# Fitting a nanobody to a bacterial strand surface

An exposed strand poses a chemical problem: its backbone needs precisely aligned hydrogen-bond partners, while its side chains mix oily and charged groups within a small area. Here the target is a bacterial gamma-butyrobetaine hydroxylase-like N-terminal domain-containing protein, and the binder is a 124-residue nanobody. All structures, and all verdicts on whether binding grows, shrinks or holds, are computed rather than measured.

Target sequence: MTENNFALFPNSLKKQGDDSLFIDWNDGHQGILGWKHLRGNCPCATCRDERDKPANPFHILKPSELVQPAPTSLVPVGHYAYRIVWNDGHDSGIYTLESLRALCQCQECIAKKTTT

Starting nanobody: QVQLVESGGGLVQAGDSLRVSCAGSGFTSSDYSMGWFRQAPGKEREFVASINKDDLKIYADSVRGRFTISRDNAESMMYLQMNSLKPEDTAVYYCAADESDYGGLGPAEFWDYWGQGTQVTVSS

Numbering is sequential along each chain, with no antibody scheme applied. Initially, the binder's CDR2 loop and adjoining framework lie along target Ser73 to Pro76, with CDR2 also reaching Leu13 to Lys15. CDR3 meets the target around Phe9 to Leu13 and Tyr82. Each design modifies the running best, which begins as the starting nanobody.

## 1. Valine at 105

With the running best as the baseline, valine in place of Leu105 in CDR3 sharply lowers predicted affinity. The leucine rests against target Phe9, Pro10, His79, Tyr82 and Leu97, whereas the variant has no reliable pose. Valine is shorter and branches beside the backbone, so it may fit this largely hydrophobic patch poorly.

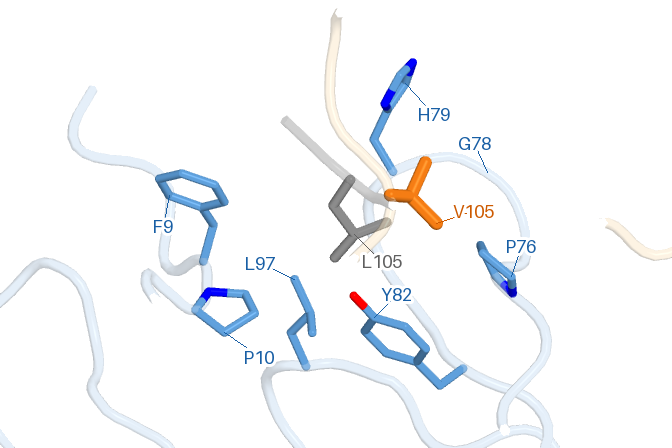
Valine in place of Leu105 near target Phe9, Pro10 and Tyr82, with the old side chain gray, the new one orange and target residues blue. The close-ups each come from a single predicted structure, whose polar contacts are dashed; the discussion ignores those that don't recur across predictions.

## 2. Tyrosine at 105

With tyrosine in place of Leu105, the binder's predicted affinity falls steeply. No dependable arrangement replaces the leucine's contacts. Since both a smaller and a larger side chain lose, this patch seems to select for shape as well as hydrophobicity.

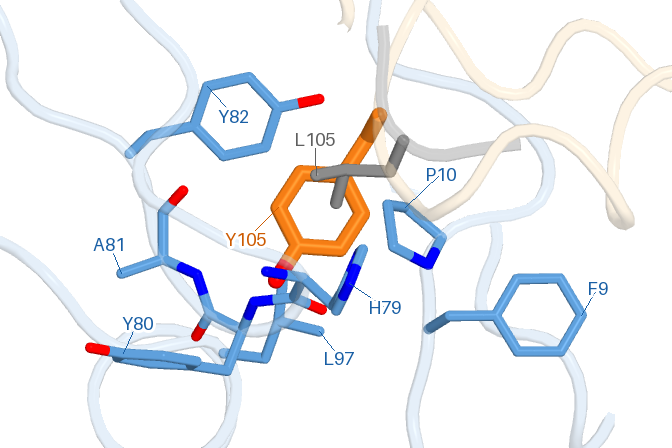
Tyrosine in place of Leu105 near target Phe9, His79 and Tyr82.

## 3. Glutamate at 57

The predicted effect of glutamate in place of Lys57 in CDR2, judged against the running best, is a reduction in binding. The lysine hydrogen-bonds to target Leu74 backbone to backbone, and the variant cannot be placed with confidence. Glutamate could make the same bond, so the contacts leave the loss unexplained; its negative charge is one possible cause.

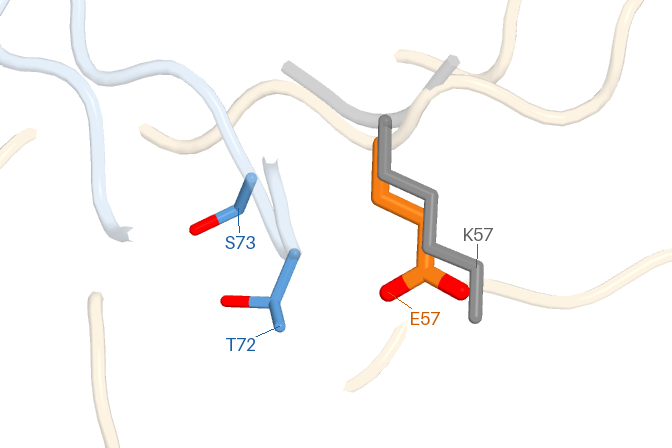
Glutamate in place of Lys57 beside target Thr72 and Ser73.

## 4. Phenylalanine at 103

Against the running best, phenylalanine in place of Gly103 in CDR3 greatly lowers computed affinity. The glycine's backbone hydrogen-bonds to target Tyr82, while the variant's position is uncertain. A ring probably crowds a spot where the loop runs close to the target.

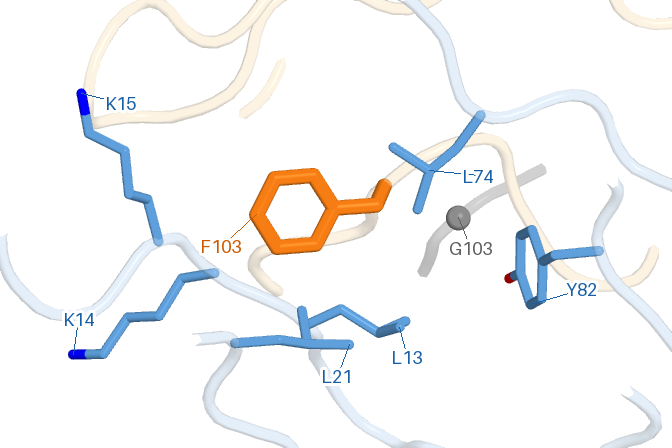
Phenylalanine in place of Gly103 among target Leu13, Leu21, Leu74 and Tyr82.

## 5. Arginine at 109

With arginine in place of Glu109 in CDR3, predicted affinity rises sharply. Neither residue keeps a stable contact with the target. Elsewhere, binder Asp54 gains a hydrogen bond to the backbone of target Lys15, and binder Arg64 leaves target Val85. The charge reversal may alter the loop's shape or overall electrostatics, but direct contacts do not explain the gain. This design becomes the running best.

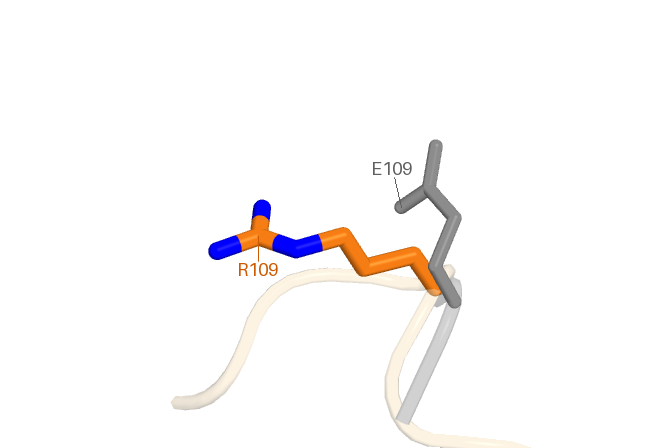
Arginine in place of Glu109, with no target residue near enough to draw.

## 6. Leucines at 101 and 102, asparagine at 105

The modelled effect of leucine in place of both Asp101 and Tyr102, with asparagine in place of Leu105, is a large reduction in binding. Beforehand, Asp101 pairs its backbone with target Leu13, Tyr102 grazes target Asn11, and Leu105 occupies its hydrophobic patch. No credible pose remains. Polar asparagine seems ill suited to that patch, though the substitutions cannot be separated.

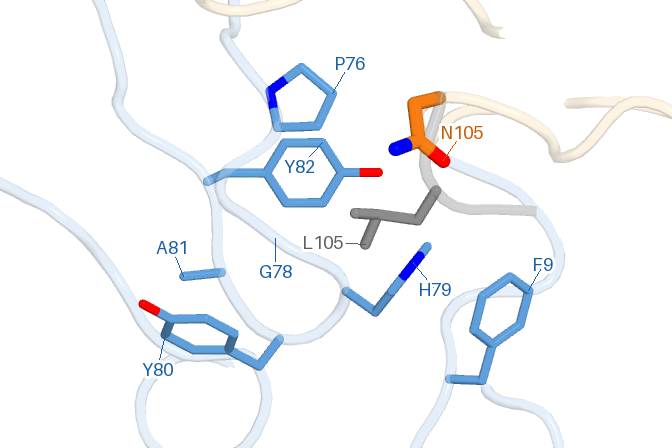
Asparagine in place of Leu105, overlaid on the earlier pose near target Phe9, Pro76 and Tyr82.

## 7. Aspartate at 52, arginine at 102, tyrosine at 107

Relative to the running best, aspartate in place of Asn52 in CDR2, arginine in place of Tyr102 and tyrosine in place of Pro107 in CDR3 together raise predicted affinity. The pose shifts. Where Asn52 bonded to the backbone of target Leu13, Asp52 bonds to that of Lys15 and lies against Lys14. Arg102 goes beyond the tyrosine's glancing touch, packing and hydrogen-bonding with target Ser12 and pairing backbones with Leu13. Tyr107, at a previously unengaged position, meets target Phe9 and hydrogen-bonds to His79.

Binder Asp101 trades its Leu13 bond for a salt bridge to target Lys14, and binder Leu56 gains contact with target Lys14 and Trp35. Binder Asp54 and Gly103 lose their hydrogen bonds. Acidic groups plausibly suit the target's lysines, but no single substitution can take the credit. All three carry forward.

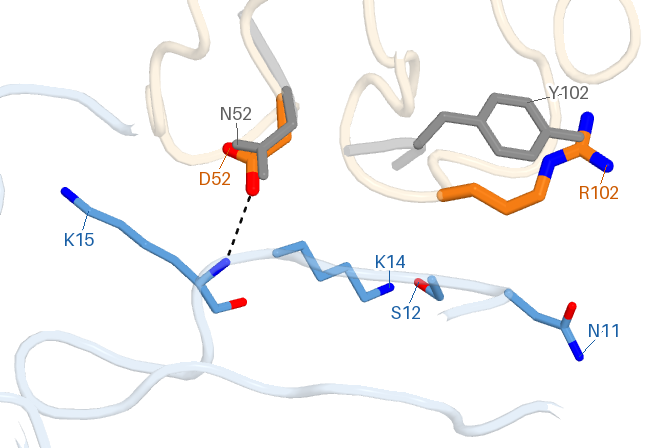
Arginine in place of Tyr102 and aspartate in place of Asn52 near target Ser12, Lys14 and Lys15, with the old binder overlaid on the new pose.

## 8. Glycine at 102

With glycine in place of Arg102, computed affinity drops steeply. The arginine's contacts with target Ser12 and Leu13 give way to a faint brush against Asn11 and Ser12. Even the backbone bonds disappear, suggesting that flexible glycine fails to hold the loop against the strand.

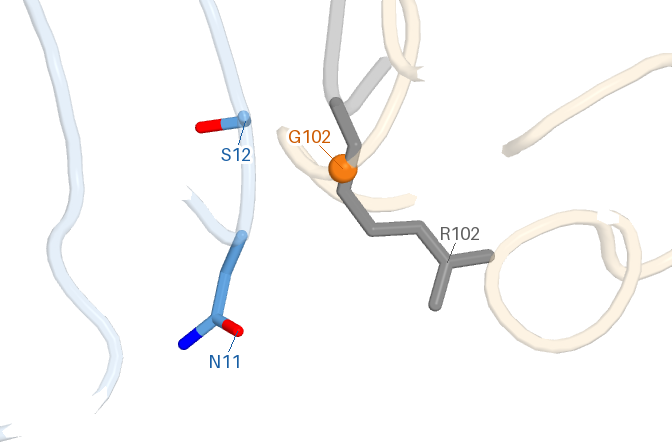
Glycine in place of Arg102 beside target Asn11 and Ser12.

## 9. Arginine at 52

The predicted effect of arginine in place of Asp52 is a large reduction in binding. A hydrogen bond to the backbone of target Leu13 replaces the aspartate's contacts with Lys14 and Lys15. Binder Leu56 loses target Trp35 and Pro71, and binder Arg102 loses its bond to target Ser12, although binder Arg64 regains target Val85. A long positive side chain beside the lysines probably unsettles its neighbours.

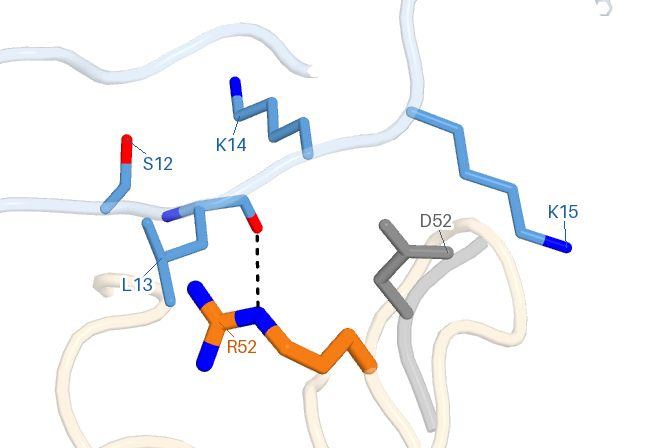
Arginine in place of Asp52 near target Leu13, Lys14 and Lys15.

## 10. Phenylalanine at 56

With the running best as the baseline, phenylalanine in place of Leu56 in CDR2 severely lowers predicted affinity. The leucine nestles among target Lys14, Lys15, Trp35, Pro71 and Leu74; the variant finds no trustworthy pose. This enclosure may be too tight for a rigid ring.

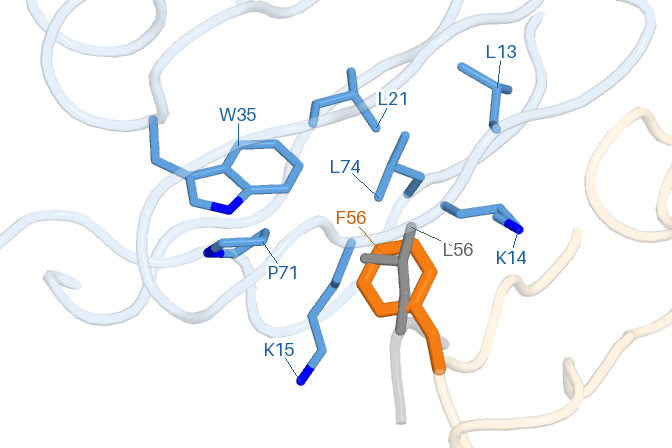
Phenylalanine in place of Leu56 among target Lys15, Trp35, Pro71 and Leu74.

## 11. Proline at 106

With proline in place of Gly106 in CDR3, modelled affinity rises. The glycine has no lasting target contact, but the proline sits against target Pro76. Added nonpolar contact and a stiffer loop may outweigh two losses: binder Arg102's bond to target Ser12 and binder Leu105's contact with target Pro10. This design is the new running best.

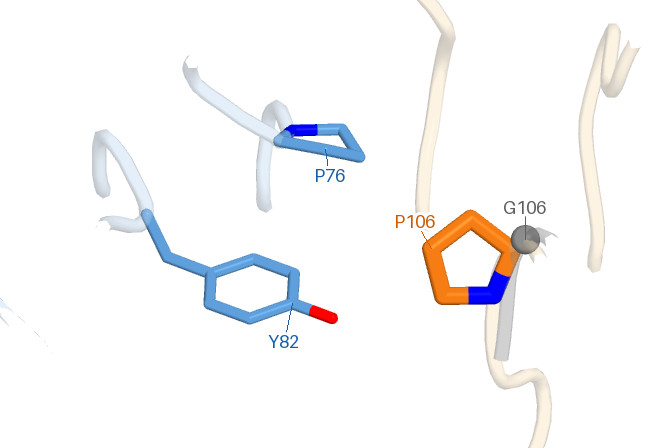
Proline in place of Gly106 near target Pro76 and Tyr82.

## 12. Alanine at 105

The computed effect of alanine in place of Leu105 is a reduction in binding. The leucine now rests on target Asn11, whereas alanine only skims Asn11 and Ser12. Binder Arg102 also loses its backbone pairing with target Leu13, and binder Tyr107 leaves target Phe9. Leucine's shape apparently helps seat the whole loop.

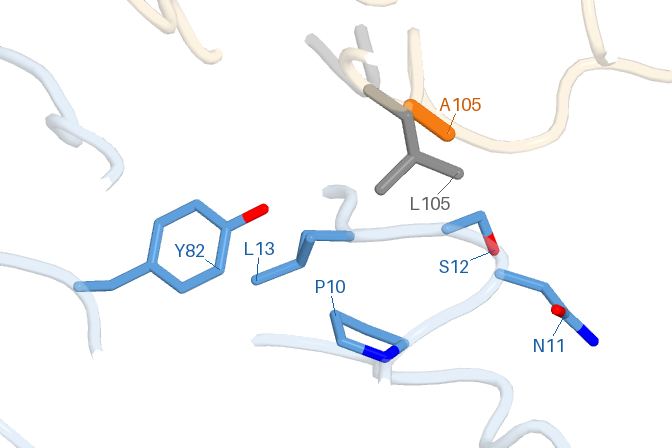
Alanine in place of Leu105 near target Asn11, Ser12 and Tyr82.

## 13. Leucine at 57

Against the running best, leucine in place of Lys57 keeps predicted affinity about at baseline. The backbone pairing with target Leu74 survives, and leucine adds contact with Ser73. Positive charge thus seems dispensable here, even though glutamate fares worse in an earlier background. Lys57 stays.

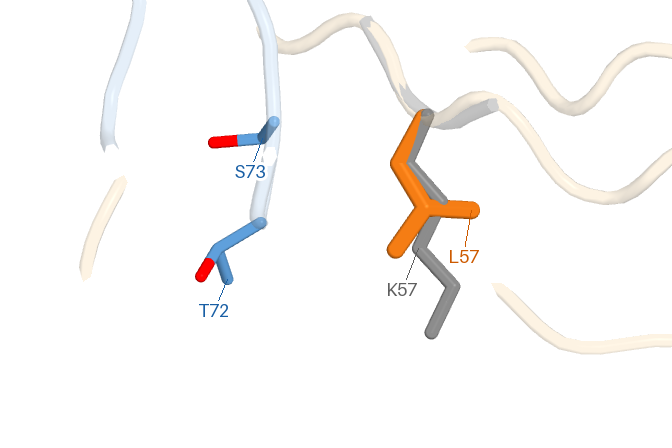
Leucine in place of Lys57 beside target Thr72 and Ser73.

## 14. Valine at 59, phenylalanine at 102, isoleucine at 106

With valine in place of Tyr59 in CDR2, phenylalanine in place of Arg102 and isoleucine in place of Pro106, predicted affinity falls heavily. The original residues engage target Ser73 and Leu74, Ser12 and Leu13, and Pro76, respectively. The variant has no convincing placement. Both backbone pairings and the loop's stiffness are at risk, so the cause is unresolved.

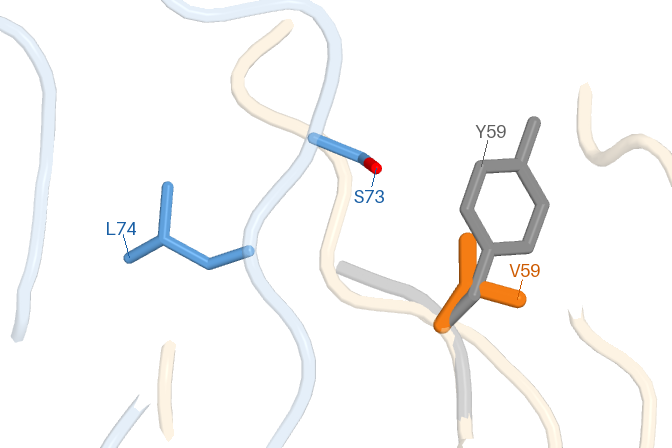
Valine in place of Tyr59 beside target Ser73 and Leu74.

## 15. Asparagine at 58, tyrosine at 105, leucine at 110

The predicted effect of asparagine in place of Ile58, tyrosine in place of Leu105 and leucine in place of Phe110 is a large reduction in binding. In the running best, Ile58 covers target Leu74 and Pro76, Leu105 touches target Asn11, and Phe110 meets target Phe9 and Asn11. The new pose is unreliable. Tyrosine at 105 already loses alone in the starting nanobody, but reduced hydrophobic cover at 58 and 110 could contribute.

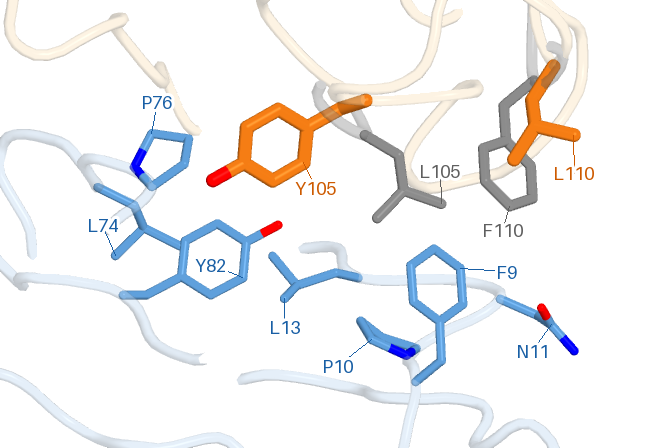
Tyrosine in place of Leu105 and leucine in place of Phe110, overlaid on the earlier pose near target Phe9, Asn11 and Pro76.

## 16. Isoleucine at 103

With the running best as the baseline, isoleucine in place of Gly103 greatly lowers modelled affinity. The glycine now only brushes target Leu13 and Lys14, yet the variant yields no secure pose. As with phenylalanine, the likely problem is limited room, or a backbone shape that favors glycine.

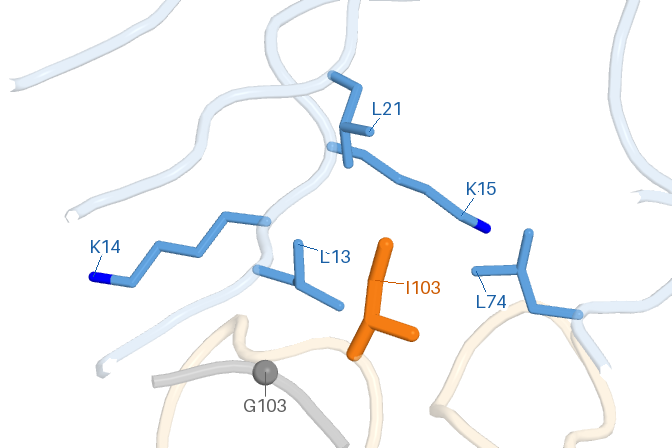
Isoleucine in place of Gly103 near target Leu13, Lys14 and Leu74.

## What the target wants from a binder

The overall best is design 11, carrying Asp52, Arg102, Pro106, Tyr107 and Arg109. Its interface is modelled with confidence, and its predicted binding is far better than the starting nanobody's.

Final nanobody: QVQLVESGGGLVQAGDSLRVSCAGSGFTSSDYSMGWFRQAPGKEREFVASIDKDDLKIYADSVRGRFTISRDNAESMMYLQMNSLKPEDTAVYYCAADESDRGGLPYARFWDYWGQGTQVTVSS

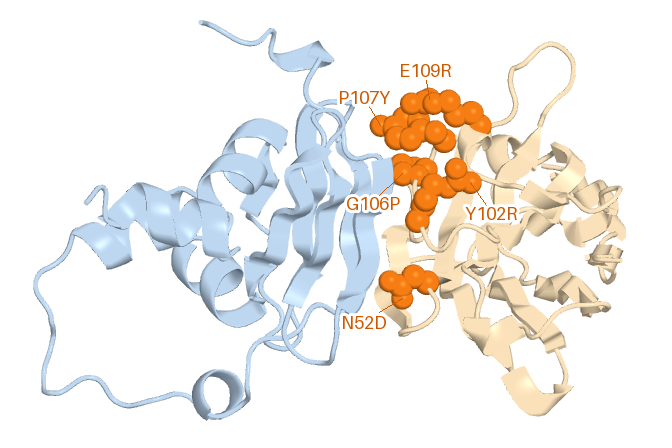
The whole final complex, with the target pale blue, the binder pale orange and side chains that differ from the start as orange spheres.

The predictions favor backbone pairing at two places: binder 57 and 59 with target Leu74, and binder 102 with target Leu13. Lysine or leucine serves at 57, and arginine suits 102. Binder Leu56 fits beside target Trp35, with Ile58 covering target Leu74 and Pro76. Binder Asp52 and Asp101 complement target Lys14 and Lys15, while framework Arg64 forms a salt bridge with target Asp91, although the individual value of these charges is not isolated.

In CDR3, the models favor glycine at 103, leucine at 105 and proline at 106 against target Pro76. Binder Tyr107 and Phe110 gather around target Phe9, joined in the final pose by Arg109, which is preferred to glutamate.

The predictions argue against bulk at 103, an aromatic ring at 56, arginine at 52, glutamate at 57, glycine at 102, and valine, alanine or tyrosine at 105. At the closely fitted positions, shape appears to matter more than added hydrophobic surface.